The target is an addiction module antidote protein from Noviherbaspirillum.

Target sequence: MSKANKESAPSPEVRLESHQDVAAYLERLAGQGDPQAFIAGLGQVARAKGMTKIAREIGVGRESLYKSLSDHGNPEVDTVLKVVNALGLQIAFVPKQQ

Starting minibinder sequence: SETPAEREAHRRIRAFGRILEIEEISEEDFREGLEILRFLQEEGLFHLFRRHYGMGPADVEEFFEENMPPALFEALREELREVLQ

Here is the predicted structure of the unmutated complex.
């Protein structure tokens, strides 16, 4: 039932279980300057954390949320910010160094 | 342009949307969803589902697990995995 301890072959895709891991993942995607990559990553996290709970919390239907957070979705900023907040995260702006 | 299979796939993908809104998925709803997924896999068109909903095989499995009674999901899990392989 639980995942076997497979120390010999860790996946390059780290499981997104902690708030710290999720934040680092999304920050990395946001820093790439590719909105579609960020939206896809946000969708991945949202699905892993529970799309039903998130949709209910932010007041949208589940089908609508799956579509807007798909790899080719184009969610409104309002939706993005509400999802980030529902994930227990907040947005911070860090000046680019280059 | 679009093949008949691609047109049917889009219809079935849209029909899957009803299942995505069900909070407690019955075996009947599961089987309706499974038939859609089976069609897409057999036609080599699952990428259209992924494009539309952002869901790969693992995401589909997690969706059903989260929205079915645990005993029911466990009874149907292997059948789902066989379709999504």
């Amino acid at each position: 039932m639980s995942k076997a301890n497979k120390e010999s072959a860790p996946s390059p895709e780290v499981r997104l279980e902690s708030h710290q891991d999720v934040a680092a993942y999304l920050e990395r995607l946001a820093g790439q300057g590719d909105p579609q990559a960020f939206i896809a990553g946000l969708g991945q996290v949202a699905r892993a954390k529970g799309m039903t709970k998130i949709a209910r919390e932010i007041g949208v239907g589940r089908e609508s949320l799956y579509k807007s957070l798909s790899d080719h979705g184009n969610p409104e900023v309002d939706t993005v910010l509400k999802v980030v907040n529902a994930l227990g995260l907040q947005i911070a702006f860090v000046p680019k160094q280059q | 342009s679009e093949t008949p299979a691609e047109r049917e796939a889009h219809r079935r993908i849209r029909a899957f949307g009803r299942i995505l809104e069900i909070e407690e998925i019955s075996e009947e709803d599961f089987r309706e969803g499974l038939e859609i997924l089976r069609f897409l896999q057999e036609e080599g068109l699952f990428h259209l589902f992924r494009r539309h909903y952002g869901m790969g095989p693992a995401d589909v499995e997690e969706f059903f697990e989260e929205n079915m009674p645990p005993a029911l999901f466990e009874a149907l899990r292997e059948e789902l995995r066989e379709v999504l392989q």

Every structure and binding outcome described here is computed, and none has been measured.

## Step 1: Arg51

The binder receives serine in place of Arg51, which rests against target His72. The substitution is computed to be about neutral, and the starting design remains the current lead. Serine only grazes target Ser70 and His72, suggesting that the arginine contact contributes little here.

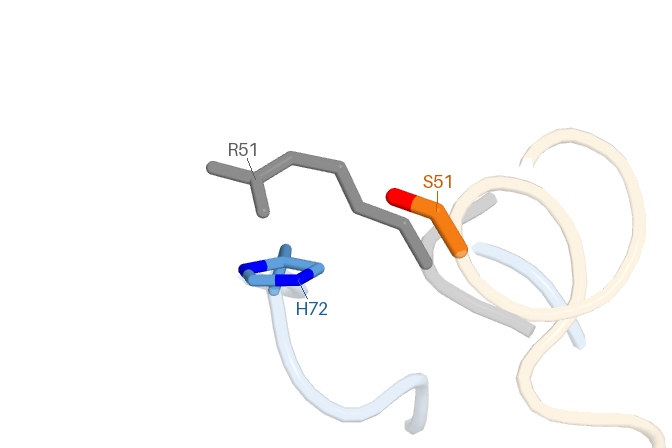
Serine (orange) in place of Arg51 (gray), with target His72 (blue). Dashes in these pictures mark polar contacts in a single prediction; the description keeps to bonds found in a majority of the models.

## Step 2: Glu62

Glutamine goes in place of binder Glu62, which just brushes target Arg47 and Ala48. This is predicted to stabilize the complex and is carried forward. Gln62 forms a hydrogen bond to the Arg47 backbone, plausibly because an amide can donate a hydrogen where a carboxylate cannot.

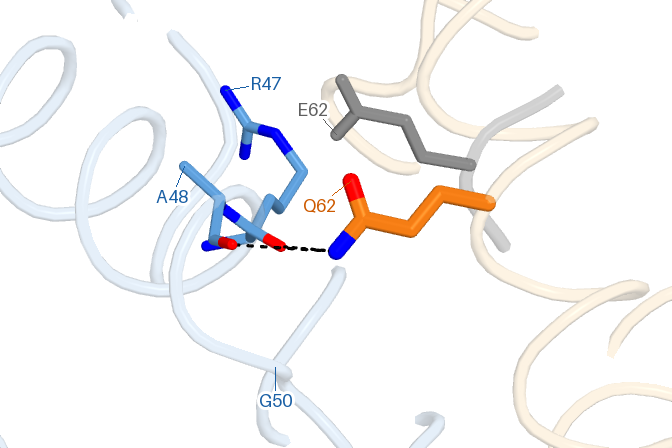
Glutamine in place of Glu62, with target Arg47, Ala48 and Gly50.

## Step 3: Glu21

Lysine is tried in place of binder Glu21. The glutamate lies along target Gly61, Arg62 and Glu63, hydrogen-bonding to the backbone of the last two despite the nearby like charge, while its own backbone bonds to Arg62. The change is computed to be unfavorable and is dropped. Lysine gains a salt bridge with Glu63 but loses those hydrogen bonds, which apparently matter more than charge pairing.

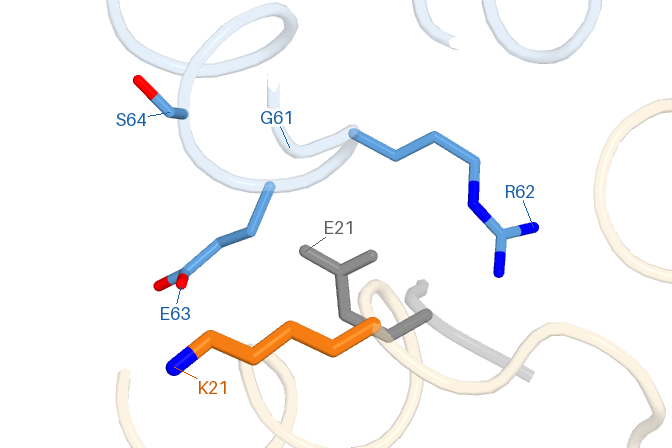
Lysine in place of Glu21, with target Gly61 through Ser64.

## Step 4: Ile22 and Glu74

The binder takes valine in place of Ile22, a loop residue whose backbone bonds to target Arg62, and alanine in place of Glu74, which has no lasting target contact. The pair is computed to be favorable and joins the current lead. Val22 keeps the same bond and Ala74 gains no partner, so the contacts do not explain the gain.

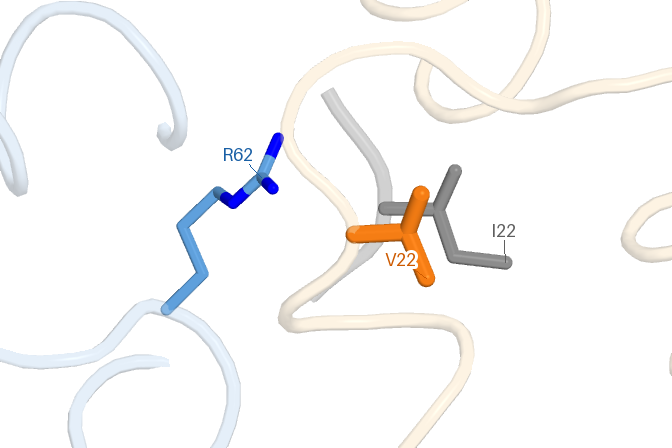
Valine in place of Ile22, with target Arg62.

## Step 5: Asp59

In the binder's fourth helix, glutamine stands in place of Asp59, which lies against target Arg47. Predicted to destabilize the complex greatly, the substitution is set aside. No reliable binding arrangement emerges. A likely cause is the loss of negative charge beside Arg47, the aspartate's salt-bridge partner in the starting design.

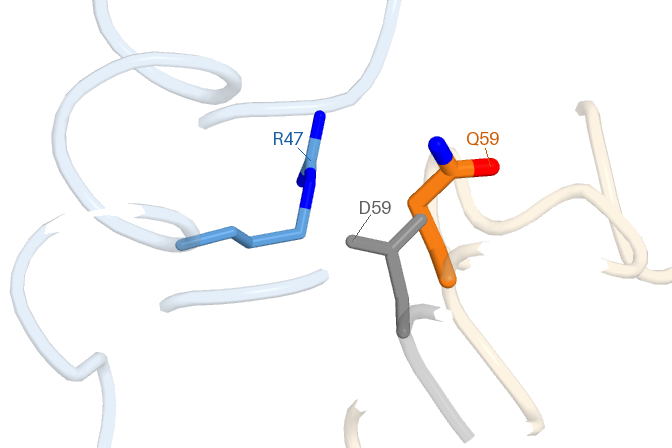
Glutamine in place of Asp59, with target Arg47.

## Step 6: Gly17 and Tyr53

This step puts serine in place of binder Gly17, which scarcely reaches target Glu63, and phenylalanine in place of Tyr53, which hydrogen-bonds to Glu63 and touches target Glu63, Tyr66 and Lys67. Together they are predicted to stabilize the complex, and both are kept.

Ser17 now supplies a hydrogen bond to Glu63, while Phe53 touches only that residue. Binder Asp59, Phe63 and Glu66 gain contacts with target Tyr66, Arg62 and Thr52, respectively, as binder Leu20, Glu21 and Arg51 lose some packing. The interface may settle into a better fit, but neither substitution can be credited alone.

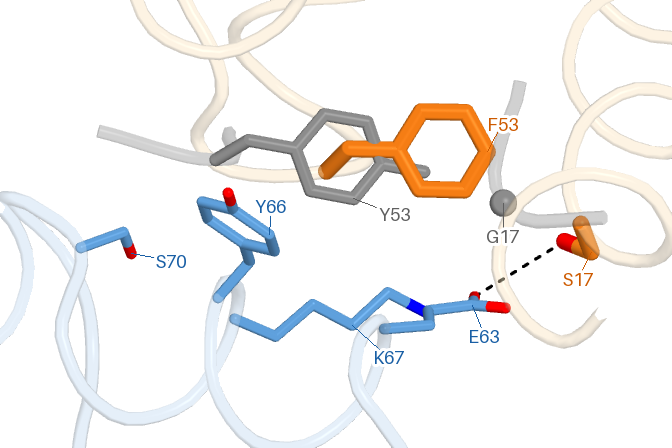
Serine and phenylalanine in place of Gly17 and Tyr53, with target Glu63, Tyr66 and Lys67.

## Step 7: Leu20 and Glu66

Isoleucine enters in place of binder Leu20, with aspartate in place of Glu66. The leucine touches target Glu63 and bonds through its backbone to target Arg62; the glutamate hydrogen-bonds to the side chain and backbone of target Thr52. The combination is computed to be strongly unfavorable and is discarded. The binder cannot be placed with confidence, perhaps because aspartate falls short of Thr52 or isoleucine's branching strains the first helix.

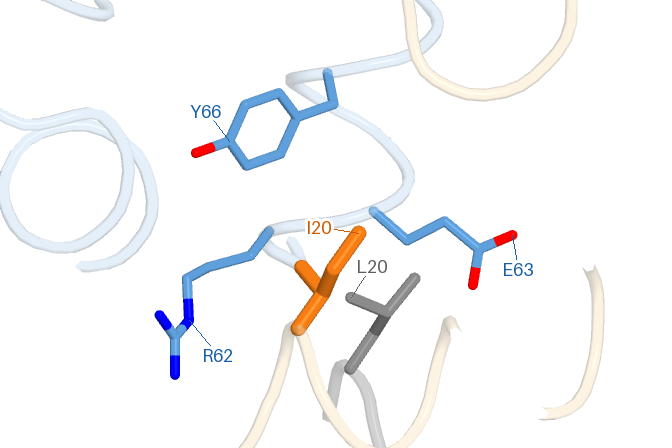
Isoleucine in place of Leu20, with target Arg62, Glu63 and Tyr66.

## Step 8: Val22 and Gly54

Two binder loops change, with leucine in place of Val22 and serine in place of Gly54. The old residues make backbone hydrogen bonds to target Arg62 and Arg47, respectively. A large destabilization is predicted, so the current lead stands. Both bonds survive and Ser54 adds one to target Ser70, although binder Asn67 loses its packing against Arg62. These modest shifts do not account for so large a penalty.

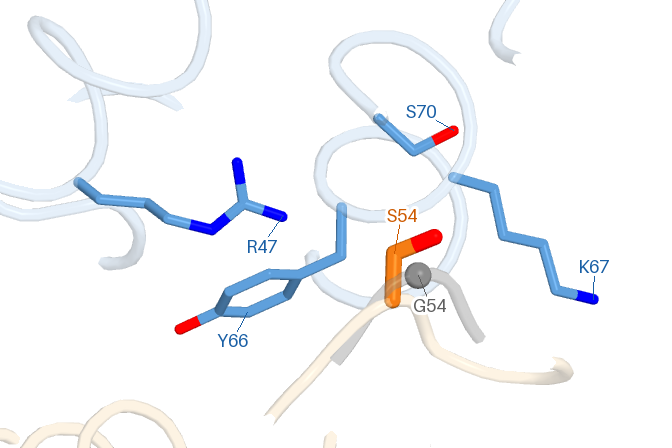
Serine in place of Gly54, with target Arg47, Tyr66, Lys67 and Ser70.

## Step 9: Phe53 and Ala75

Tyrosine returns in place of binder Phe53, which touches target Glu63, alongside arginine in place of Ala75, which has no steady target partner. This variant is computed to be highly unfavorable and is not retained. Tyr53 regains target Tyr66 and Lys67, but binder Ser17 loses its hydrogen bond to Glu63, and binder Asp59 and Phe63 lose packing. The hydroxyl may undo the fit reached in step 6, though Arg75 could also be responsible.

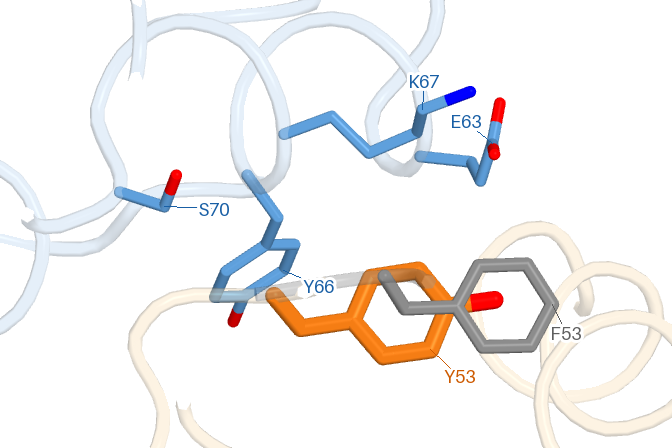
Tyrosine in place of Phe53, with target Glu63, Tyr66 and Lys67.

## Step 10: Glu21

Aspartate is tested in place of binder Glu21, which touches target Gly61 and hydrogen-bonds to the backbone of target Arg62 and Glu63. The shorter acid is predicted to destabilize the complex severely, and glutamate stays. Aspartate keeps those bonds, but the Gly61 contact and the bond from its own backbone to Arg62 disappear, and packing shifts elsewhere. Length therefore seems to matter even when charge is preserved.

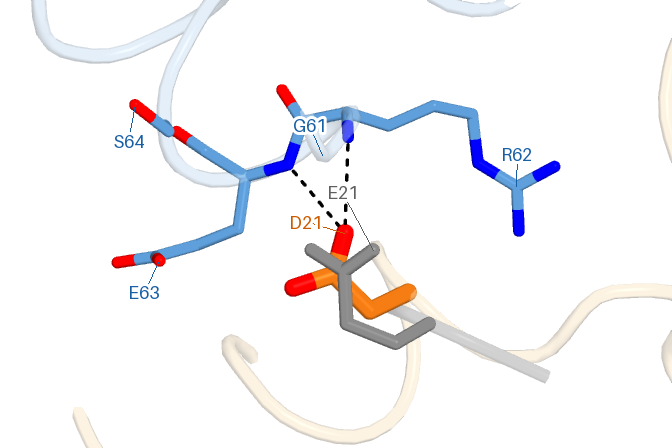
Aspartate in place of Glu21, with target Gly61 through Ser64.

## Step 11: Leu20 and Met55

The binder carries phenylalanine in place of Leu20, which contacts target Arg62 and Glu63, and serine in place of Met55, which leans on target Tyr66. The pair is computed to be very unfavorable, and neither is kept. The model finds no dependable docking. A bulky ring may crowd the interface, or the small serine may leave Tyr66 without hydrophobic cover.

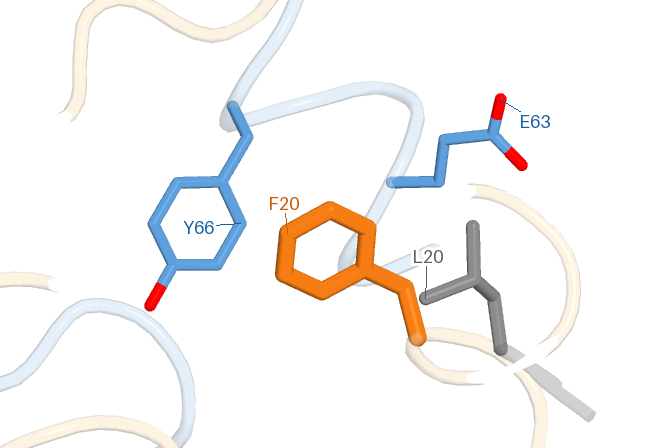
Phenylalanine in place of Leu20, with target Glu63 and Tyr66.

## Step 12: Glu66

Lysine in place of binder Glu66 reverses the charge of a residue hydrogen-bonded to target Thr52. The prediction is a sharply destabilized complex, leaving the current lead unchanged. The bound geometry becomes uncertain, probably because the lysine side chain cannot accept hydrogen bonds from the threonine's hydroxyl and backbone.

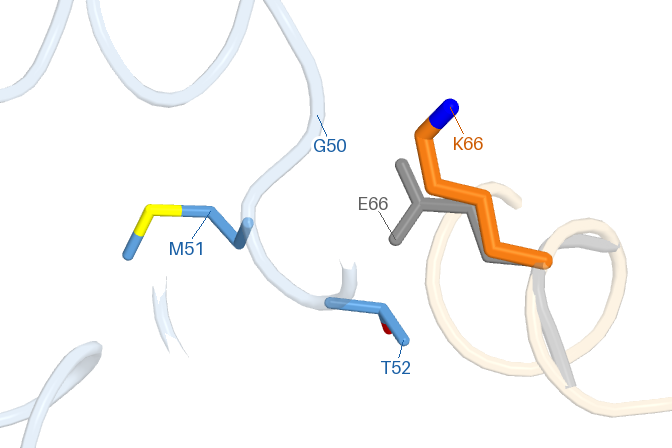
Lysine in place of Glu66, overlaid on the earlier design's pose, with target Gly50, Met51 and Thr52.

## Step 13: Phe53 and Glu66

Leucine goes in place of binder Phe53, next to target Glu63, and tyrosine in place of Glu66, the partner of target Thr52. Computed to be strongly unfavorable, both are dropped. No trustworthy complex results. Tyrosine may be a poor stand-in for the carboxylate, although the loss of the ring at position 53 could contribute.

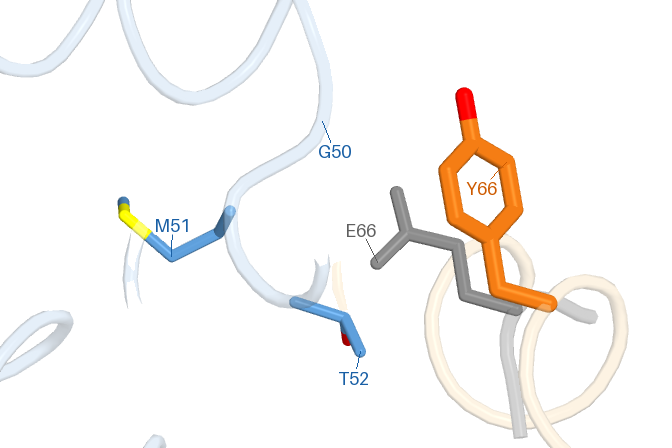
Tyrosine in place of Glu66, with target Gly50, Met51 and Thr52.

## Step 14: Glu21

Alanine in place of binder Glu21 trims the side chain that bonds to the backbone of target Arg62 and Glu63. It is predicted to destabilize the complex greatly and is rejected. The binder's placement is unresolved. Taken with lysine and aspartate, this suggests that the site needs a hydrogen-bond acceptor with glutamate's reach.

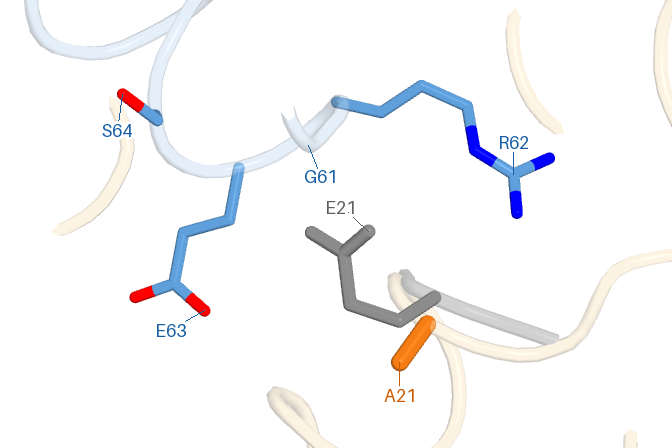
Alanine in place of Glu21, overlaid on the earlier design's pose, with target Gly61 through Ser64.

## Step 15: Asp59

Isoleucine is put in place of binder Asp59, which now forms a salt bridge with target Arg47 and touches target Tyr66. The substitution is computed to be highly unfavorable, so aspartate remains. No convincing binding mode appears, presumably because hydrophobic bulk cannot replace the ion pair.

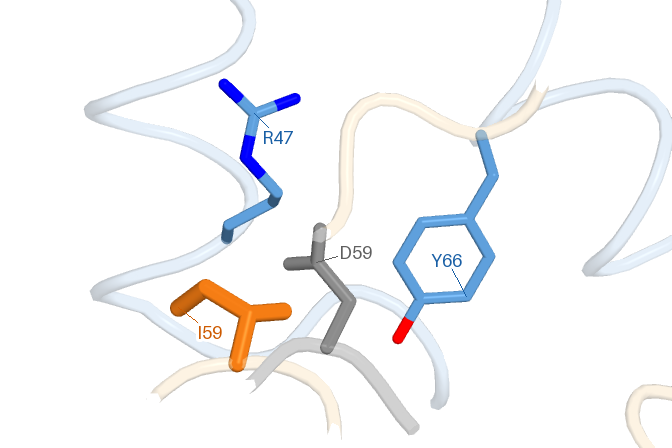
Isoleucine in place of Asp59, with target Arg47 and Tyr66.

## Step 16: Asp59

Glutamine in place of binder Asp59 is tried on the current lead, where the aspartate engages both target Arg47 and Tyr66. Severe destabilization is again predicted, and the change is discarded. As in step 5, the interface cannot be modelled reliably. Polarity without negative charge appears insufficient, though the added length may also hurt.

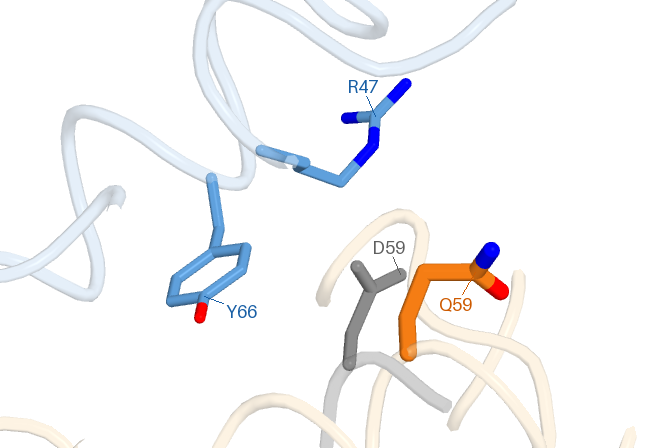
Glutamine in place of Asp59, with target Arg47 and Tyr66.

## Step 17: Arg50

The binder's third helix receives glutamate in place of Arg50, which makes no persistent target contact. The charge reversal is computed to be favorable and enters the current lead. Glu50 has no steady target partner either, but binder Arg51 now touches and hydrogen-bonds to target His72, and binder Asp59 adds packing against target Arg47. The benefit is probably indirect, perhaps from reduced positive charge near a largely basic site.

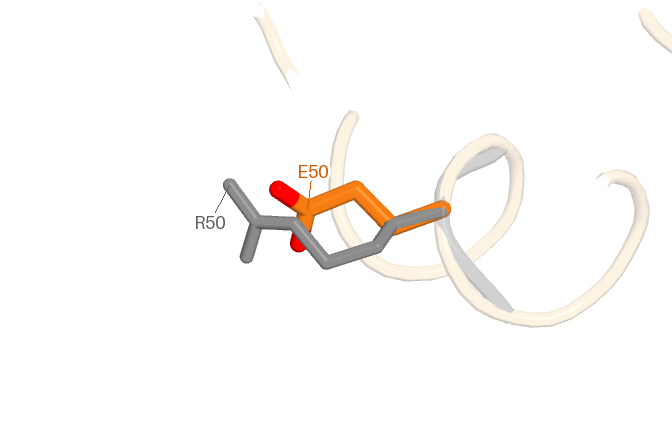
Glutamate in place of Arg50, with no target residue near enough to draw.

## Step 18: Leu20 and Asp59

Valine in place of binder Leu20 is combined with glutamine in place of Asp59. The leucine contacts target Arg62 and Glu63, and the aspartate target Arg47 and Tyr66. The pair is predicted to destabilize the complex greatly and is not adopted. No well-defined interface remains. Since glutamine alone has this effect in earlier steps, little can be inferred about valine.

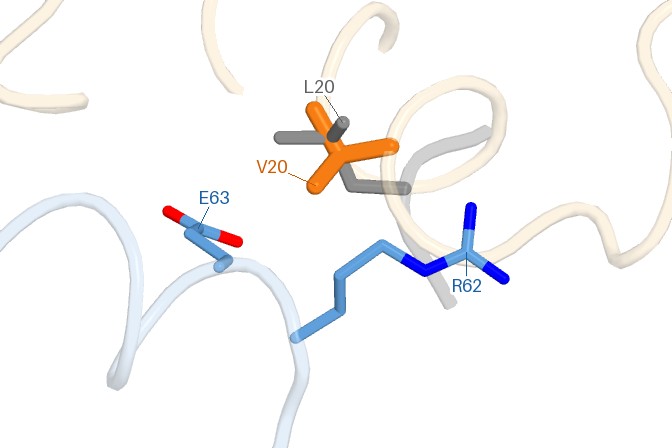
Valine in place of Leu20, with target Arg62 and Glu63.

## What the predictions favor

The best design comes from step 17. It carries Ser17, Val22, Glu50, Phe53, Gln62 and Ala74, and its confidently modelled complex is computed to be far more favorable than the starting one.

Final sequence: SETPAEREAHRRIRAFSRILEVEEISEEDFREGLEILRFLQEEGLFHLFERHFGMGPADVEQFFEENMPPALFAALREELREVLQ

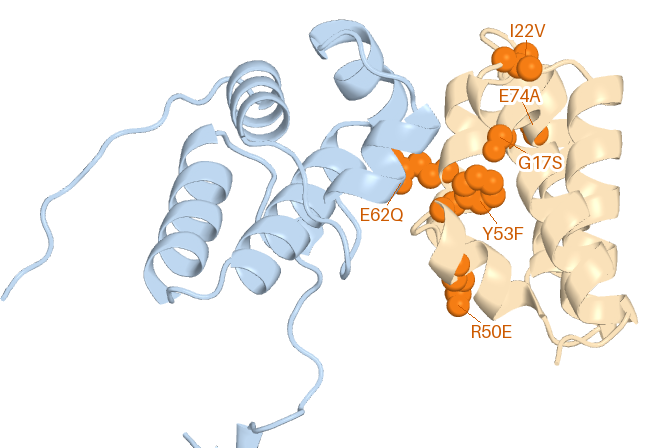
The final complex, with the target pale blue, the binder pale orange and the substituted side chains as orange spheres.

The predictions favor three precisely placed acids on the binder: Glu21 beside target Arg62 and Glu63, Asp59 paired with target Arg47, and Glu66 bonded to target Thr52. The backbone of binder residues 20 to 22 holds Arg62, and an amide at binder position 62 suits the Arg47 backbone. Binder Ser17 and Phe53 are favored together around target Glu63, as is glutamate over arginine at the peripheral position 50. Binder Leu20, Gly54 and Met55 seem worth preserving, although each is changed only alongside another residue.

The predictions disfavor shortening Glu21, neutralizing Asp59, or reversing the charge of Glu21 or Glu66, even where the reversal offers a new salt bridge in exchange for existing hydrogen bonds.